Researcher: The target is a HEPN domain-containing protein from Cytophagales, and the binder is an 86-residue minibinder.

Target: MASFQDHIAQANRNLDFLEQSNKSITTFWDWQVTAAFYVGVHLINAHLAQKSGLSFRSHQQVDEAINPFNQLSITRLSETNYLAYDKLQGLARRARYLCNEDRLNKATTVHFTYDKHFARAVRNLDTLISFMESEYGVTLKKISVKCIELKKGSLQNIAIA

Starting design: DEERIEYLAELLFDLFADILESDIFTEKQLARLFRSWLQFLVEIAKKNKKNSEYYKEKFEEFEELFSNFDPKISRKIKKIIDRYLQ

The two are predicted to dock like this:
């Protein structure tokens, strides 16, 4: 059964992947967005493990547990943090449609869409990192990413290269 | 730097295993994600010839995994093994 610390450790490995892939390979925006989401997955599961001692295996169970309007849940998030996770999930699910460079490798305008999509993922991830560090006092791996759609100094936790 | 690329590949395999253990993506979404993943692994394989046996073993593990769920993906993995890791 995965513990709070196990989830934090995996979140840090996924942050490391995000940073390394962002620096090394410019054509994998879909995997960078997916990695950002799976950092979020483990942050949320760490929250669930710590507050409830339960391990959730289905995204439906996780969604019900963190829903701010589920009055029966002791693991509810604020609306802000719930929406950050929900937006990350949606961005990851749609990333393939927006980032299909094999089909569109001759279309330069697709790159602008990728940058905005990635920027949105990073902003929502930054919100969840702030939540975890404030709520639980953890210190997550500090990473830096390159993205033209992110203004330097605009985030609390993730540095913009 | 082959050591940095090897580390990135290990992180990618770990992330992919993480995704497969969840039920967040549908089979159709997973198939689309795997296409991008396969392209990424091809780039890694081209750049990390020293550890071709390690990557071959990892690709064979995923080929077997997908032979039960999606033979189209399994065939693509096999083609990558034959083309870049033999």
């Amino acid at each position: 059964m995965a513990s709070f610390q196990d989830h934090i450790a995996q979140a840090n490995r996924n942050l490391d992947f995000l940073e390394q892939s962002n620096k090394s390979i410019t054509t994998f925006w879909d995997w960078q967005v997916t990695a950002a989401f799976y950092v979020g997955v483990h942050l949320i599961n760490a929250h669930l493990a710590q507050k409830s001692g339960l391990s959730f295996r289905s995204h439906q169970q996780v969604d019900e547990a963190i829903n701010p309007f589920n009055q029966l849940s002791i693991t509810r998030l604020s609306e802000t943090n719930y929406l950050a996770y929900d937006k990350l999930q949606g961005l990851a699910r749609r990333a393939r449609y927006l980032c299909n460079e094999d089909r569109l490798n001759k279309a330069t305008t697709v790159h602008f869409t990728y940058d905005k999509h990635f920027a949105r993922a990073v902003r929502n991830l930054d919100t969840l990192i702030s939540f975890m560090e404030s709520e639980y006092g953890v210190t997550l791996k500090k990473i830096s990413v390159k993205c033209i759609e992110l203004k330097k100094g605009s985030l609390q936790n993730i540095a913009i290269a | 730097d082959e050591e940095r690329i090897e580390y990135l590949a290990e992180l990618l395999f770990d992330l992919f295993a993480d995704i497969l253990e969840s039920d967040i993506f549908t089979e159709k979404q997973l198939a689309r994600l795997f296409r991008s993943w396969l392209q990424f692994l091809v780039e890694i394989a081209k750049k990390n010839k020293k550890n071709s046996e390690y990557y071959k073993e990892k690709f064979e593990e995923f080929e077997e995994l997908f032979s039960n769920f999606d033979p189209k993906i399994s065939r693509k993995i096999k083609k990558i093994i034959d083309r870049y890791l033999q």

How does the binder sit?

Modeller: Its first helix lies across target F17, W31 and Y38. A loop carrying binder I24 and F25 meets target Y38, H59 and R93, and the second helix runs past target F28, D30 and R96. All structures and binding changes here are computed predictions, not experimental observations.

Researcher: What about S36L? This binder serine in the second helix hydrogen-bonds to target D30.

Modeller: It is predicted to be harmful, and the binder finds no reliable placement. Leucine cannot donate that hydrogen bond and may crowd the aspartate.

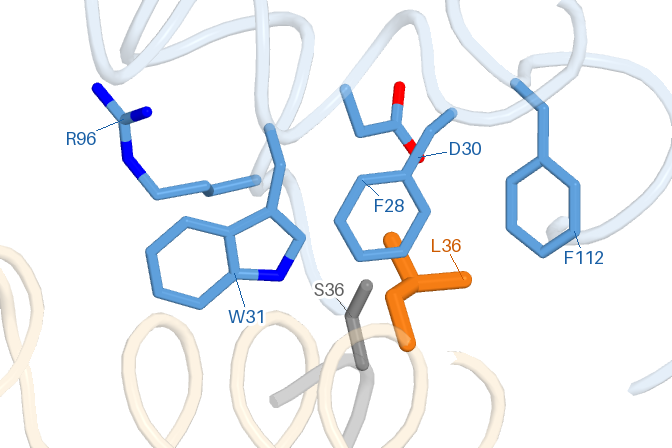
S36L near target D30, W31 and R96, with the old side chain gray, the new one orange and target residues blue. Each close-up shows one of several predicted models, with close polar atoms joined by dashes; the text goes by what most predictions agree on, which may be fewer bonds.

Researcher: Binder L15, in the first helix, rests against target F17, W31, A35 and Y38. What does L15E do?

Modeller: Predicted affinity is about unchanged, so the baseline stays. Glutamate keeps those contacts except Y38. Its methylenes may partly stand in for leucine, though tolerance of a charge here is surprising.

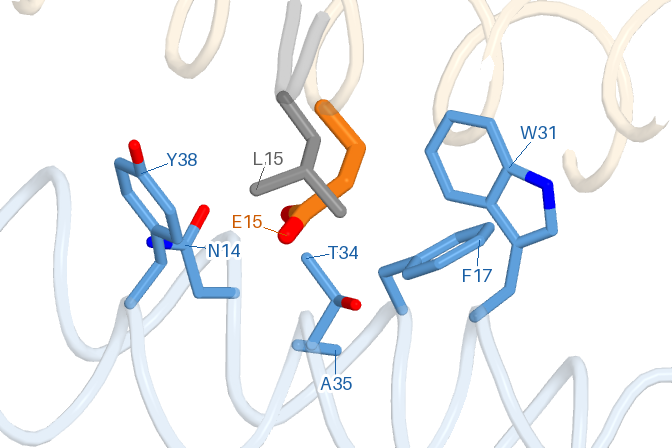
L15E among target F17, W31, A35 and Y38.

Researcher: And R32E? That second-helix arginine lies against target R96 and Y97, hydrogen-bonding to the tyrosine.

Modeller: This mutant ranks better and becomes the baseline. E32 gives up Y97 but forms a salt bridge with R96, probably turning repulsion into attraction. Binder Q39 also gains a hydrogen bond to target R103.

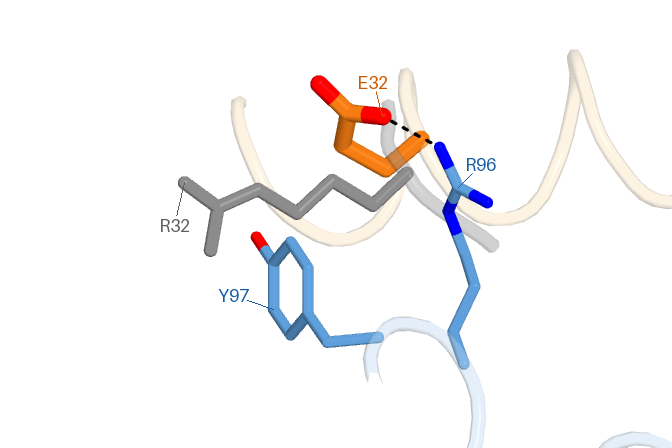
R32E beside target R96 and Y97.

Researcher: In the first helix, L11 touches target D16 and F17. How does L11N fare?

Modeller: Predicted affinity is much lower. Asparagine retains only F17, and binder D14 loses its hydrogen bond to target Q10. A small polar amide probably covers the aromatic ring poorly.

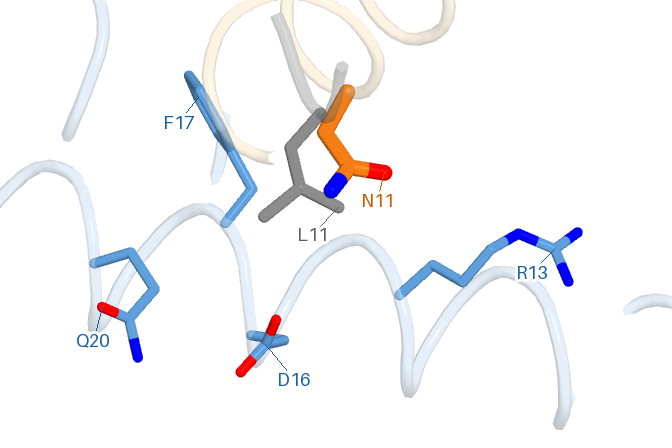
L11N near target D16 and F17.

Researcher: What happens with I19F, where the first helix meets target W31 and Y38?

Modeller: It is expected to hurt badly, and no dependable binding arrangement emerges. The space between those target rings may be too tight for phenylalanine.

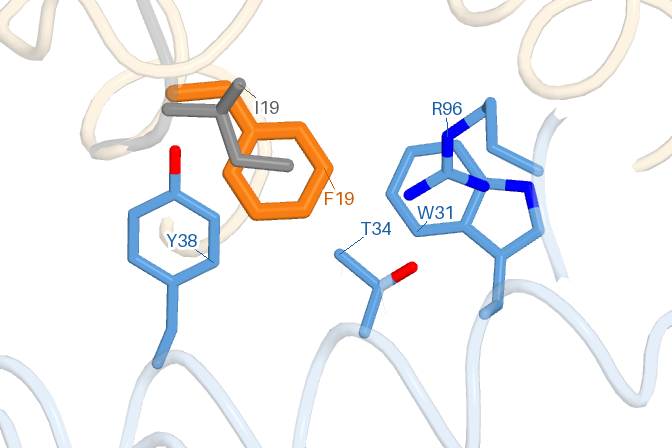
I19F beside target W31 and Y38.

Researcher: Take I5T/Y7W/L15A, all in the first helix. I5 grazes target S24, Y7 hydrogen-bonds to target D16, and L15 fills its aromatic patch.

Modeller: The mutant ranks far worse, and its placement is uncertain. Losing the tyrosine hydroxyl or the leucine's bulk could matter, but the edits cannot be separated.

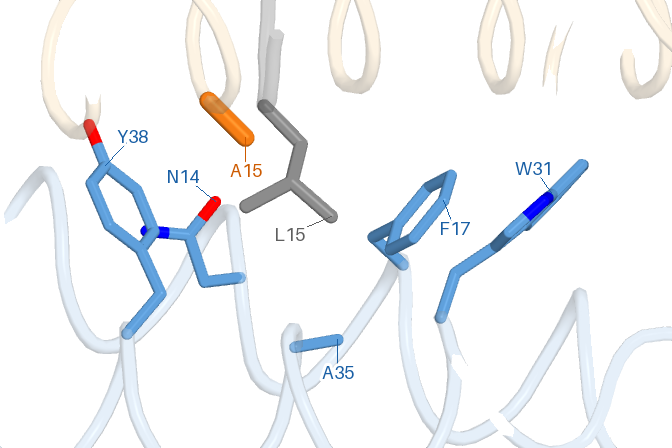
L15A among target F17, W31, A35 and Y38.

Researcher: How about Y7D/L8R/K47Y? Y7 contacts target D16, and L8 lies against target F17, Q20, S21 and I25. K47, in the second helix, also touches I25.

Modeller: Together they are predicted to destabilize the complex greatly. D7 and Y47 make no lasting contact, while R8 holds only target Q20, with a hydrogen bond. Lost hydrophobic packing and repulsion between D7 and target D16 are both plausible causes.

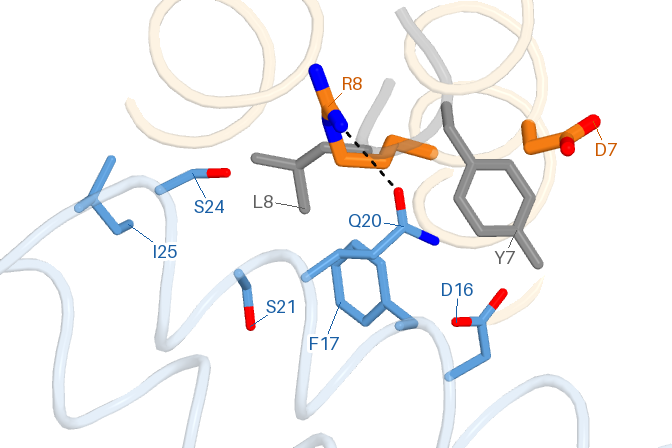
L8R and Y7D near target D16, F17, Q20 and I25.

Researcher: Binder E32 has its salt bridge with target R96. What does E32W give?

Modeller: Lower predicted affinity. Tryptophan leans on target N100 instead, and binder Q39 loses its bond to target R103. The result suggests that opposite charge matters more here than a large surface.

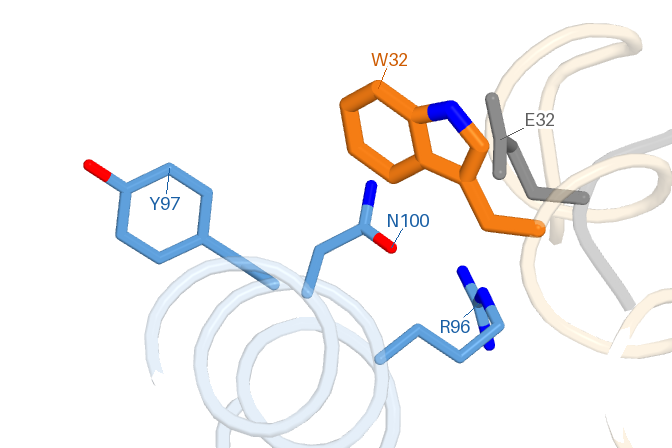
E32W near target R96, Y97 and N100.

Researcher: Consider L8M/I19T/F40L. L8 sits by target F17, Q20, S21 and I25, and I19 by W31 and Y38. F40, in the second helix, spans target F17, I25, F28 and W31.

Modeller: This combination is predicted to be very harmful. M8 loses target S21 and I25, T19 loses Y38, and L40 loses F17. Packing thins at every edited site, so no single edit can take the blame.

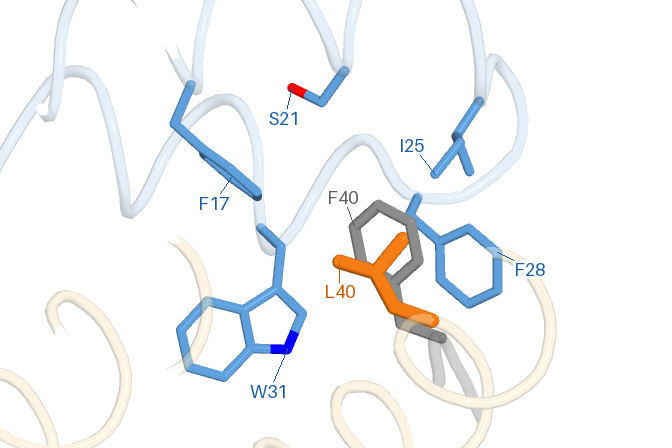
F40L among target F17, I25, F28 and W31.

Researcher: Q29, early in the second helix, only brushes target R93. What of Q29E?

Modeller: It is expected to help, and it joins R32E in the baseline. E29 forms a salt bridge with R93 and lies against target R96. The shape hardly changes, so the added charge is the likely reason.

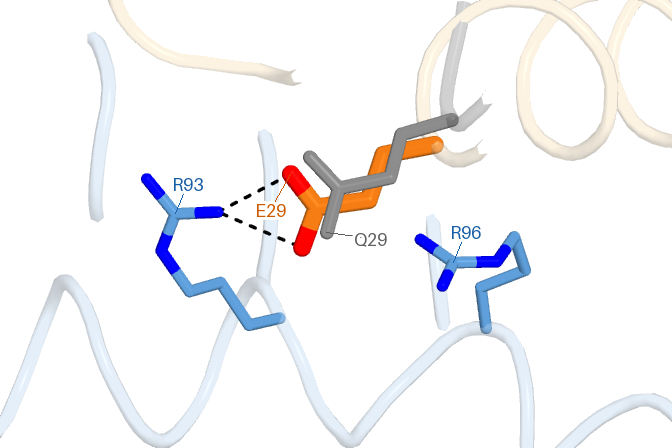
Q29E beside target R93 and R96.

Researcher: Does K47V matter, given that the lysine touches target I25?

Modeller: It is predicted to be harmless but brings no gain, so the baseline keeps lysine. Valine has no persistent target contact, while binder L8 regains contact with I25. Position 47 seems peripheral.

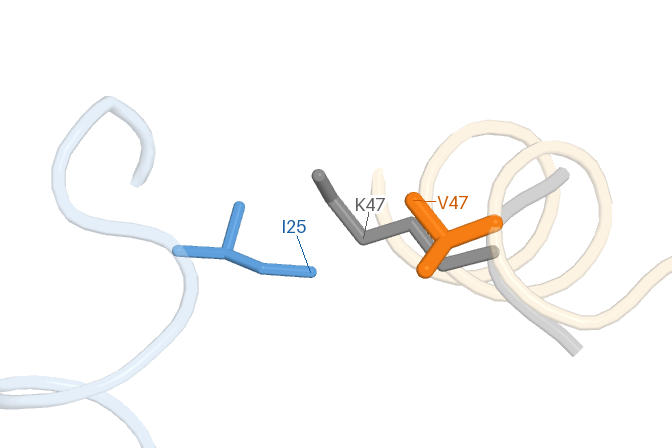
K47V near target I25.

Researcher: In the first helix, D14 hydrogen-bonds to target Q10 and forms a salt bridge with target R13. What about D14P?

Modeller: That ranks far worse. Proline keeps neither interaction, and binder D18 loses its hydrogen bond to target N14. Lacking a backbone NH, proline may also distort the helix.

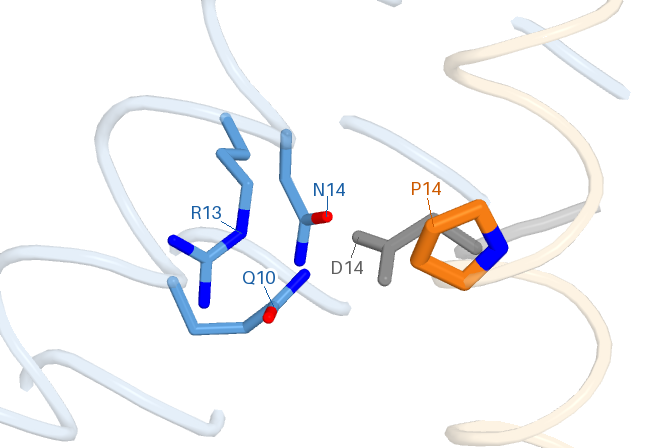
D14P near target Q10, R13 and N14.

Researcher: And R4Q, near the start of that helix? In the baseline, R4 touches target Q20 and hydrogen-bonds to the backbone of target K23.

Modeller: Predicted affinity falls sharply. Glutamine makes no stable contact, perhaps because it is too short. Those lost contacts alone hardly explain so large a drop.

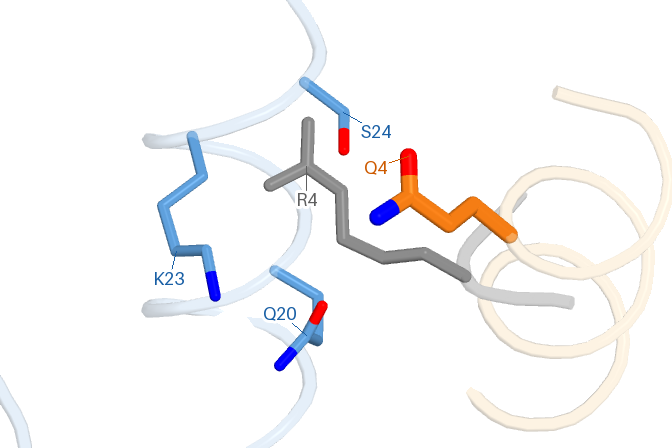
R4Q near target Q20, K23 and S24.

Researcher: Binder E29 pairs with target R93 and touches R96. How does E29T compare?

Modeller: It is predicted to destabilize the complex. Threonine merely grazes R96, and the salt bridge is gone. Like the original glutamine, it is neutral, which supports charge as the useful feature.

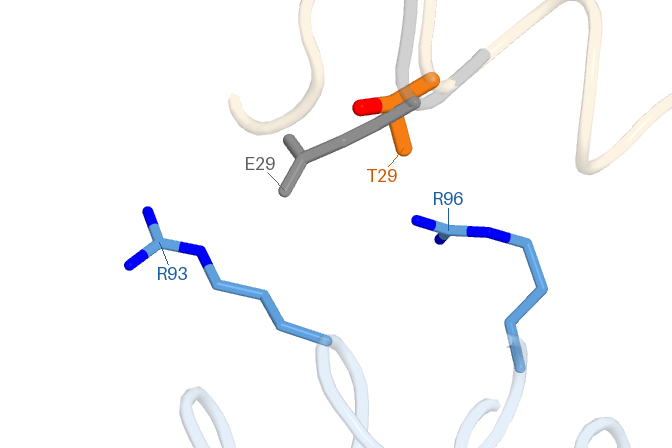
E29T near target R93 and R96.

Researcher: What about L11F/L15A/F40R? All of these binder residues touch target F17. L11 also meets target D16, L15 meets W31, A35 and Y38, and F40 meets I25, F28 and W31.

Modeller: The mutant is expected to hurt severely, with no trustworthy docking arrangement. Crowding at 11, a cavity at 15 or a buried charge at 40 could each contribute.

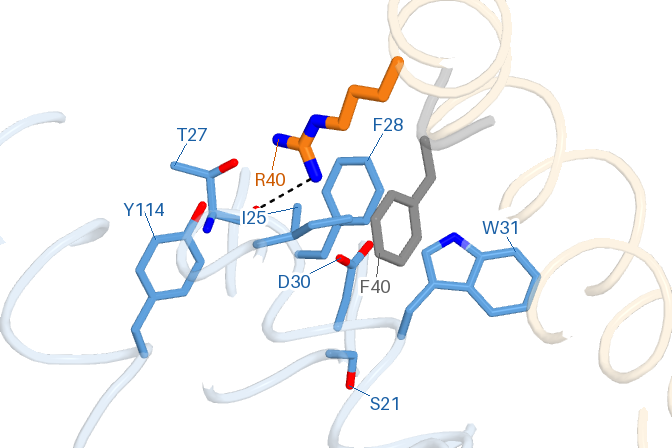
F40R near target I25, F28, D30 and W31.

Researcher: And I19V/I24F/K47R? I19 touches target W31 and Y38, and K47 touches target I25. Loop residue I24 lies against target F37, Y38, V41 and H59, with a backbone hydrogen bond to R93.

Modeller: They are predicted to be helpful together and become the baseline. V19 and R47 keep the same partners. F24 loses the backbone bond but keeps the packing and extends it to target R57 and S58. The ring may fill this pocket better, though no mutant isolates its effect.

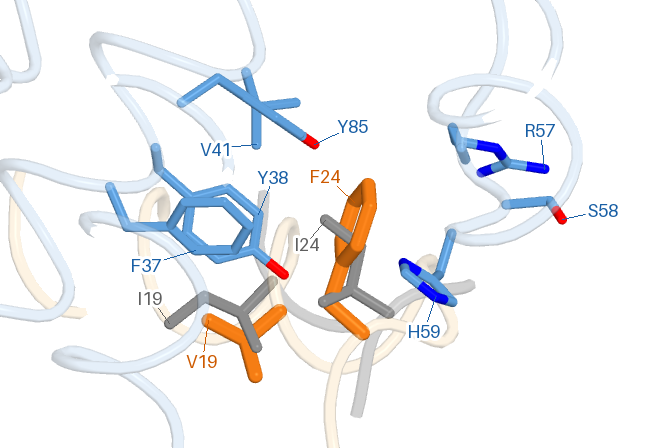
I24F and I19V near target F37, Y38, V41, R57, S58 and H59.

Researcher: Which design is best overall?

Modeller: That one, carrying I19V/I24F/Q29E/R32E/K47R. It ranks far better than the start, and its interface is predicted with confidence.

Final design: DEERIEYLAELLFDLFADVLESDFFTEKELAELFRSWLQFLVEIAKRNKKNSEYYKEKFEEFEELFSNFDPKISRKIKKIIDRYLQ

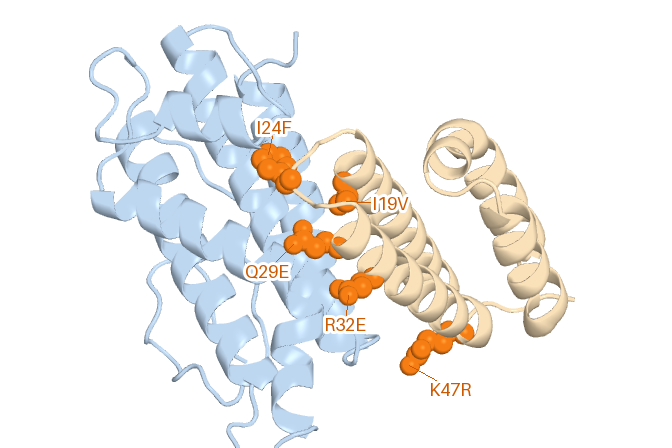
The final complex, with the target pale blue, the binder pale orange and side chains that differ from the start as orange spheres.

Researcher: So what does this target want from a binder?

Modeller: The predictions favor hydrophobic cover over target F17, W31 and Y38, supplied by binder L8, L11, L15, F40 and a compact, branched residue at 19. Of these, position 15 also tolerates glutamate. They favor glutamates at binder 29 and 32, facing target R93 and R96, and these are the clearest individual gains. Phenylalanine at binder 24 looks suitable, with evidence only from a combination.

They also favor keeping binder S36 and D14 for polar contacts, and R4, although its contacts do not persist in the final model. Position 47 is more forgiving. The changes to avoid are a bulky ring at 19, asparagine at 11, leucine at 36, proline within the first helix, and removing the negative charge at 29 or 32.